Editing a nanobody against MSH4

The nanobody covers a patch of the rosid DNA mismatch repair protein MSH4 where strands, helices and loops come together. This surface offers basic side chains in one area, neighbouring aspartates in another, and a hydrophobic stretch along a helix.

Target sequence: MEDDGRERSSFVIGLIENRAKEVGVAAFDLRLASLHLSQYIETSSSYQNTKTLLHFYDPMVIIVSPNKLAPDGMVGVSELVDRFYFAVKKVVMARSCFDDTKGAVLIKNLAAKEPSALGLDTYYKQYYLCLAAAAATIKWYFQT

Starting nanobody: EVQLVESGGGLVQAGGSLRLSCVASGISVTGRVMAWYRQPPGNERDWVATIFSIGTSYADSVKGRFTVSRDNAKNTLYLQMNSLEPEDTATYYCWDDLYDIWGQGTLVTVSS

Modelled complex:
Amino acid sequence: MEDDGRERSSFVIGLIENRAKEVGVAAFDLRLASLHLSQYIETSSSYQNTKTLLHFYDPMVIIVSPNKLAPDGMVGVSELVDRFYFAVKKVVMARSCFDDTKGAVLIKNLAAKEPSALGLDTYYKQYYLCLAAAAATIKWYFQT
Amino acid sequence: EVQLVESGGGLVQAGGSLRLSCVASGISVTGRVMAWYRQPPGNERDWVATIFSIGTSYADSVKGRFTVSRDNAKNTLYLQMNSLEPEDTATYYCWDDLYDIWGQGTLVTVSS
């Protein structure tokens, strides 16, 4: 009678984008407690890579950062969620929750159980947005 | 704590060169979107240059004269400024996109 909890088998996804149209993704499986990290560049305004990832994971919750009040405006993934994934619960977390240094610590701690992770922190320095998304997603998980 | 500290500003004659440094602490500069801005005396802060994971972008007013780069081992962002003009006189600021934080600035004065 293990917790086949239907919600635990579902994904929660954190998304964050920088002004270069790079998107960081952290997909956390509530059932398996596994974390999947991705970072990529959107080459068009259609966000085709992000749509493909959202289709693949079929998340129950999508976590995004607030829009900045910048002179040129800000956005992409938050509006994408509103327009195409409006049936999925959207959670907006403070920008400070998307903290890639805390994300790196989380990944390092998870990898500390495996000796082969010696270069992992150097590798993830180049993929900082998915670490920021991981920090926000895991924070949300432990708050709920 | 995440901090950005600029240095390398000073007084330079028109036509001269200067290299600004921005030392980051609490974050790695590797692969990040970061930028240089400047605020001329009595004016608003203007964008100067942005560095991305692959590539750079420059304001038209500095294109060809300024180069942004980073040294990952020193965790430092640079702005190399060549062929300086009096209109380049400003306080120069380093900025990080993810954290939306600024350094304290370093003053560059270009004399004619």

Residues are numbered sequentially along each chain, not by an antibody scheme. All structures and effects are computed rather than measured, based on how a prediction model rates the interface. Each candidate is made from the best design so far, called the reference, and compared with it.

1. The edit D97->S changes a CDR3 aspartate that rests against target N18 and holds target K68 through a salt bridge and a backbone hydrogen bond. The result is a large predicted loss, and the starting design remains the reference. The candidate cannot be placed reliably on the target, so its contacts are unknown, but this basic area probably calls for a negative charge.

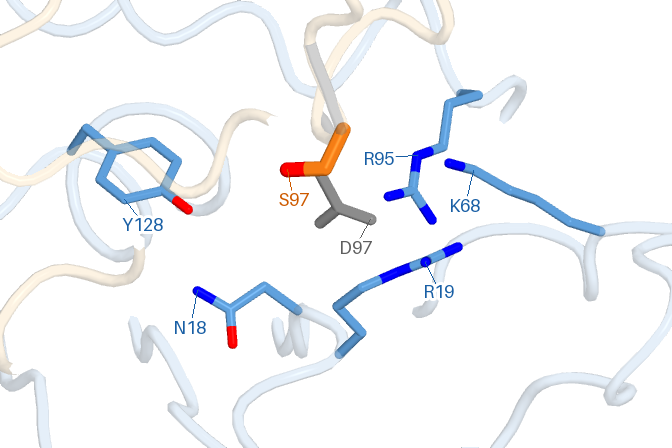
D97->S is laid onto the reference pose near target N18, R19 and K68, with the old side chain gray, the new one orange and target residues blue. The close-ups each come from a single predicted structure, whose polar contacts are dashed; the discussion ignores those that don't recur across predictions.

2. Y99->L replaces a CDR3 tyrosine that lies against target D99 and hydrogen-bonds to target D99 and D100. Predicted affinity is about the same, and the edit is not kept. Leucine still touches target D99 but makes no hydrogen bonds. Elsewhere, target R19 trades its contacts with binder V33 and Y37 for contact with binder D97. The tyrosine's hydrogen bonds may be worth little, or such shifts may offset their loss.

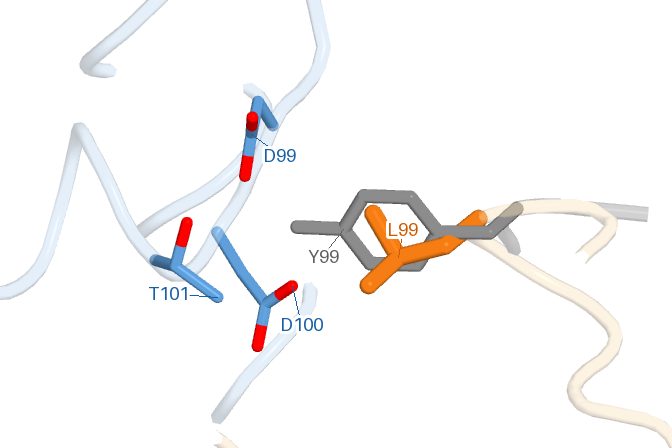
Y99->L is shown beside target D99, D100 and T101.

3. In CDR1, R32->Y alters an arginine that forms a salt bridge with target D100 and leans on target Y128. This is expected to reduce affinity sharply, so arginine stays. No dependable binding geometry emerges. Tyrosine could in principle pack against another ring, but it cannot supply the positive charge that this site appears to need.

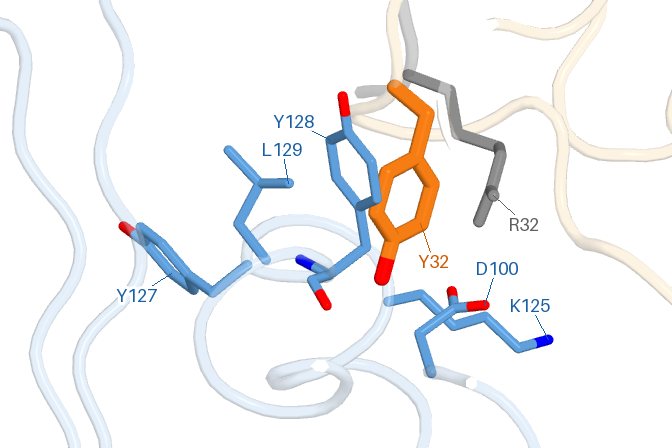
R32->Y is overlaid on the reference pose near target D100 and Y128.

4. Y99->R returns to the tyrosine that hydrogen-bonds to target D99 and D100. The edit is predicted to improve binding, and this candidate becomes the reference. Arginine keeps the packing against target D99, forms salt bridges with both aspartates and hydrogen-bonds to target T101. A complementary charge seems to suit this acidic spot better than neutral tyrosine or leucine does.

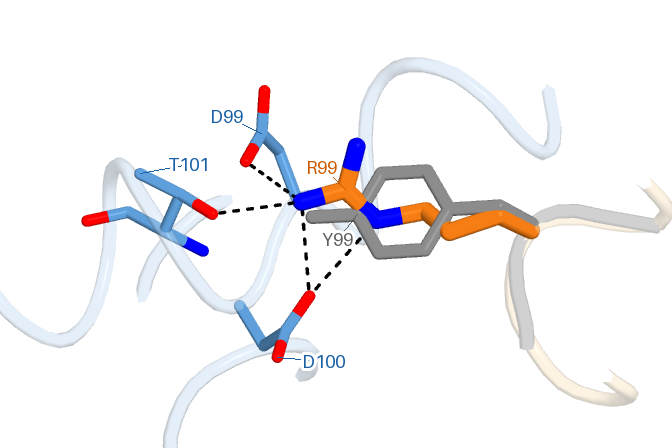
Y99->R is shown with target D99, D100 and T101.

5. G26->Q + D97->N combines edits in CDR1 and CDR3. In the reference, binder G26 makes a backbone hydrogen bond to target T101, while binder D97 touches target N18 and forms salt bridges with target R19 and K68. Predicted affinity falls steeply, and neither edit is kept. Q26 preserves the backbone bond. N97 touches target R19 and hydrogen-bonds to its backbone, but the salt bridges are gone. The lost charge is the likelier cause, although this candidate cannot separate the edits.

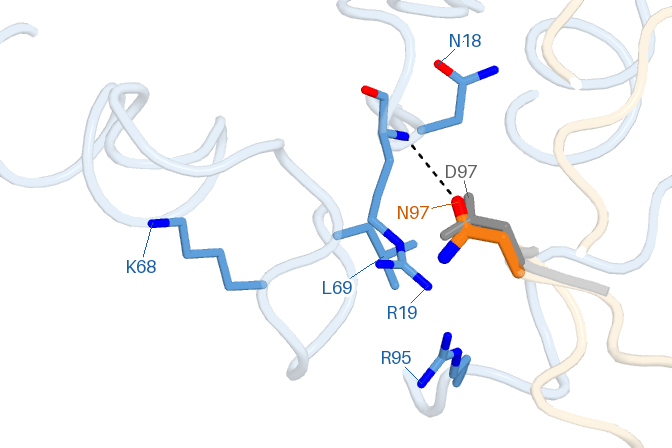
The D97->N edit is shown among target N18, R19 and K68.

6. D97->N alone replaces the same aspartate, paired with target R19 and K68, with its neutral amide. The candidate is expected to be a far weaker binder and is set aside. Asparagine sits against target N18 and R19 and bonds to the R19 backbone, while binder T30 loses its contact with target Q126. This edit is therefore enough for a large predicted loss without G26->Q. Since the shape hardly changes, charge is the probable explanation.

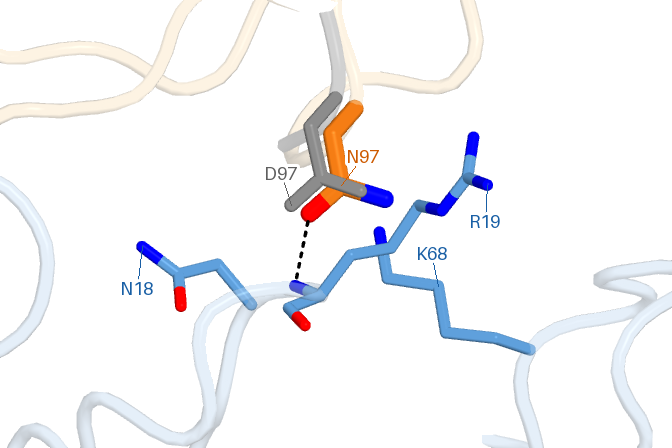
D97->N is shown next to target N18, R19 and K68.

7. T30->Y + R32->Q changes the CDR1 threonine that touches target Q126 and the arginine that engages target D100 and Y128. Together they are predicted to impair binding severely, and both are dropped. The modelled placement is too uncertain to give contacts. Removing the salt bridge is a plausible cause, but the bulk added at position 30 could also contribute.

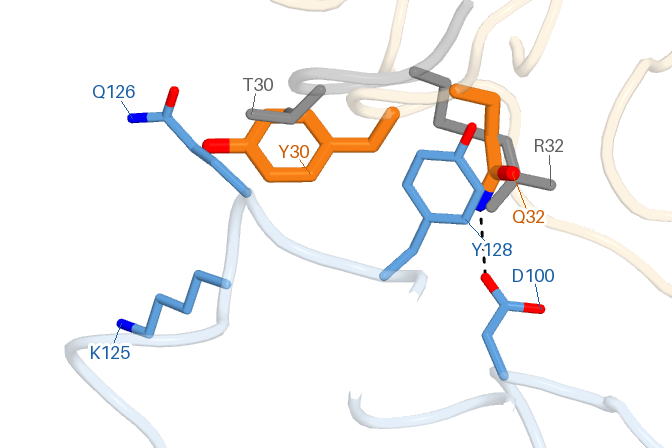
T30->Y + R32->Q is shown with target D100, Q126 and Y128.

8. R32->Q by itself swaps the arginine at target D100 and Y128 for a long, polar, uncharged residue. A large predicted loss follows, leaving the reference as it was. Again there is no trustworthy pose, this time with binder T30 intact. The ability to donate hydrogen bonds apparently cannot replace the charge and reach of arginine.

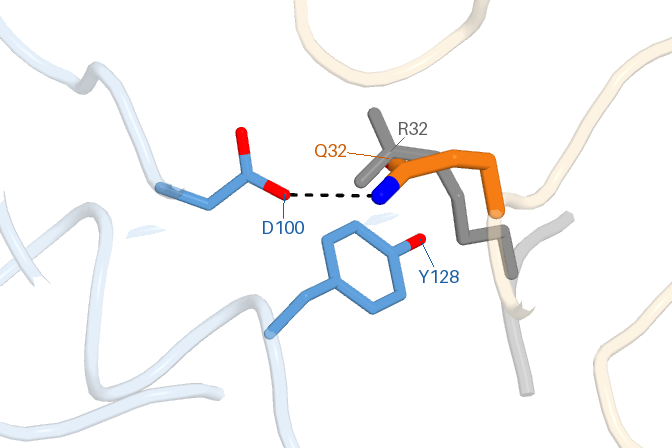
R32->Q is shown beside target D100 and Y128.

9. D97->E lengthens the acidic side chain that contacts target N18, R19 and K68. It is expected to enhance affinity, and E97 joins R99 in the reference. Glutamate keeps the packing on target N18 and R19 and the salt bridge with R19, and adds a hydrogen bond to the R19 backbone. It no longer engages target K68, and binder R99 loses its bond to target T101. Unlike serine or asparagine, glutamate retains the charge, and its length may give a better fit around target R19.

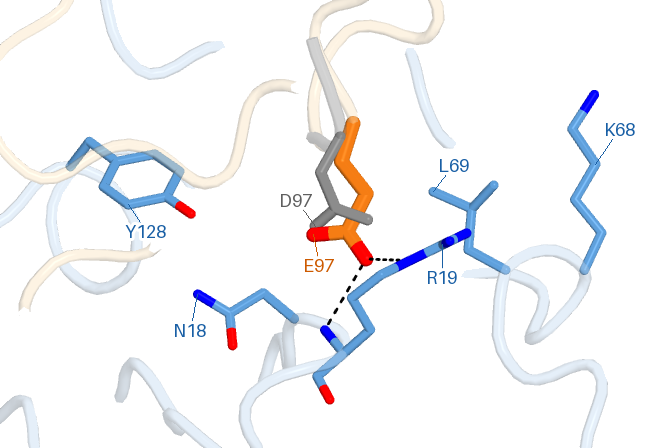
D97->E is shown with target N18, R19 and K68.

10. W95->I + L98->I edits two hydrophobic CDR3 residues. Binder W95 lies against target R19. Binder L98 nestles among target I16, D100, Y128 and A132, with a backbone hydrogen bond to target R95. Predicted affinity falls a long way, so the reference stands. No reliable complex is obtained. Isoleucine is smaller than tryptophan and branches closer to the backbone than leucine, so packing could suffer at either position.

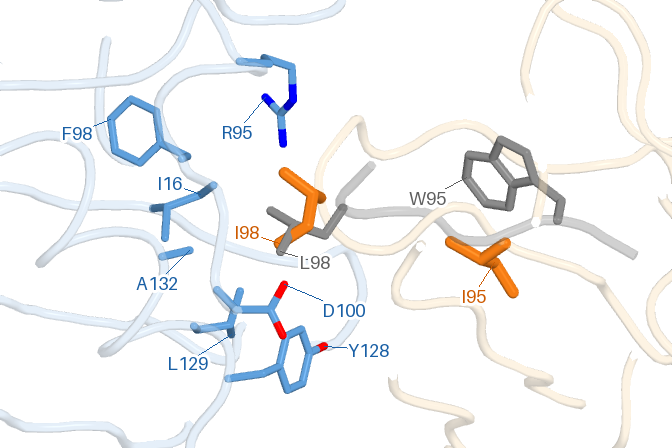
W95->I + L98->I is shown near target I16, R95, Y128 and A132.

11. R99->F + D100->S neutralizes adjacent CDR3 residues: binder R99, which pairs with target D99 and D100, and binder D100, which pairs with target K68. The candidate is expected to be a weaker binder and is not carried forward. F99 rests on target D99 and S100 touches target R95, but neither can form a salt bridge. Binder G26 also loses its bond to target T101. Lost charge pairing is the likely reason, though each edit's share is unknown.

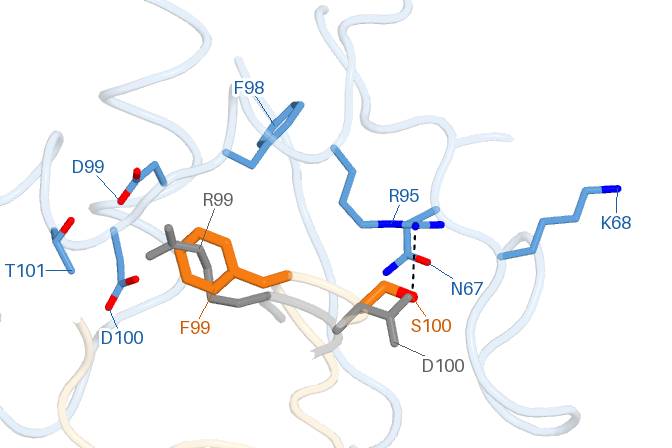
Binder R99->F + D100->S is shown with target K68, R95, D99 and D100.

12. R32->F puts a nonpolar ring in place of the arginine that meets target D100 and Y128. It is predicted to impair binding greatly, and R32 is retained. This candidate also lacks a credible pose. Tyrosine, glutamine and phenylalanine differ in shape and polarity yet fare alike, which points to the positive charge they all lack.

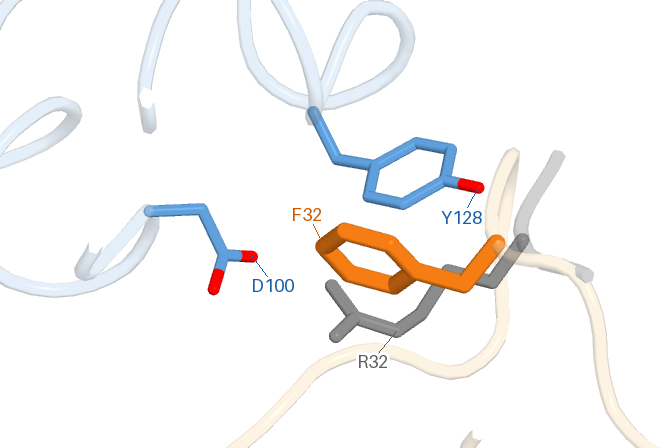
R32->F is superimposed on the reference pose beside target D100 and Y128.

13. L98->Y enlarges the residue seated among target I16, D100, Y128 and A132. Predicted affinity is essentially unchanged, and the reference keeps leucine. Tyrosine gives up the packing on target D100, adds packing on target R95 and L129, and hydrogen-bonds to the backbone of target F98. Meanwhile, binder V33 loses its contacts with target N18 and Y128, and binder W95 leaves target R19. The pocket seems to accept a ring, with gains and losses perhaps cancelling.

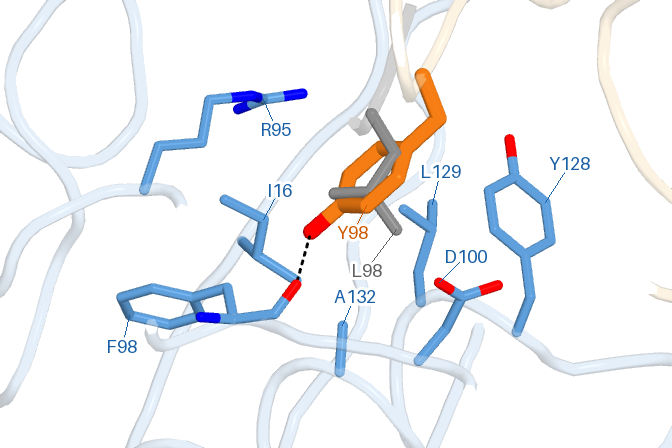
L98->Y is shown among target I16, R95, F98, Y128, L129 and A132.

14. F52->E + L98->F changes the CDR2 phenylalanine that touches target A20, along with the leucine in the pocket by target I16, Y128 and A132. The outcome is a predicted gain, and both edits enter the reference. E52 still touches target A20. Binder F98 keeps the backbone bond to target R95 and packs against target I16, R95, Y128, L129 and A132, while binder I54 gains contact with target I41. The ring may fill the pocket better, or glutamate may suit the neighbourhood of target R19. Neither edit can take the credit alone, especially as tyrosine made similar pocket contacts with no predicted benefit.

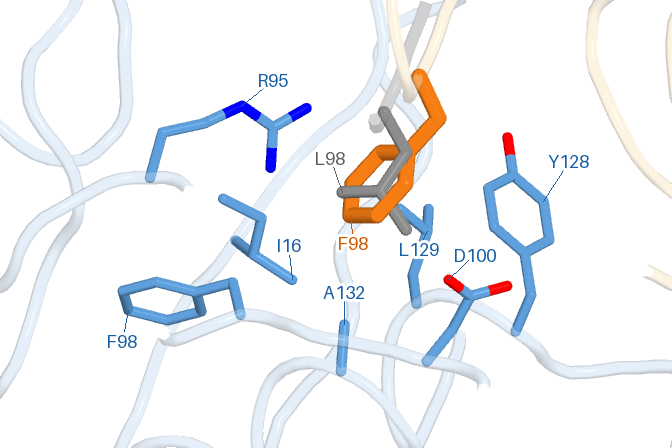
The L98->F edit is shown among target I16, R95, Y128, L129 and A132.

15. R99->T shortens the residue that, in the current reference, forms salt bridges with target D99 and D100 and again hydrogen-bonds to target T101. The edit is expected to reduce affinity and is not adopted. Threonine makes no lasting contact with the target, probably because it has neither the reach nor the charge to engage the aspartates.

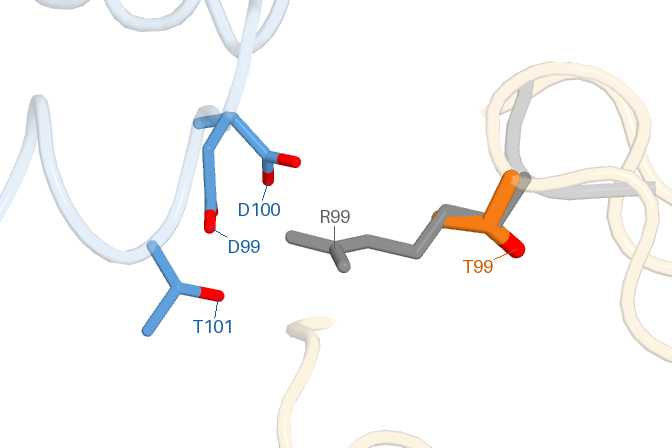
R99->T is shown near target D99, D100 and T101.

The best design is candidate 14, which carries F52->E + D97->E + L98->F + Y99->R and is expected to be a much stronger binder than the starting nanobody.

Final nanobody: EVQLVESGGGLVQAGGSLRLSCVASGISVTGRVMAWYRQPPGNERDWVATIESIGTSYADSVKGRFTVSRDNAKNTLYLQMNSLEPEDTATYYCWDEFRDIWGQGTLVTVSS

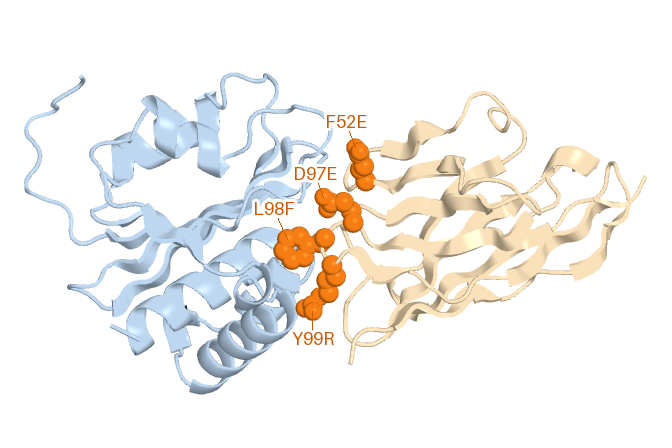
The whole final complex shows the target in pale blue and the binder in pale orange, with side chains that differ from the start as orange spheres.

The predictions favor a binder that matches this target's charges on either side of a filled hydrophobic pocket. Binder positions 32 and 99 do best with arginine, the first meeting target D100 and Y128 and the second pairing with target D99 and D100. Position 97 favors an acid beside target N18 and R19, with glutamate ahead of aspartate. In the final model, that glutamate packs there and bonds to the R19 backbone without a salt bridge, so the preference may reflect the generally basic surroundings.

At binder position 98, the predictions accept leucine or an aromatic ring against target I16, Y128 and A132. Phenylalanine appears in the best design, but is tested only alongside E52. Binder W95 against target R19 and S53 bonded to target E22 are also part of the final interface, though their individual value is untested. The edits to avoid are neutral replacements at 32 or 97 and the paired isoleucines at 95 and 98, all of which bring large predicted losses. Giving up the arginine at 99 carries a smaller but clear predicted cost.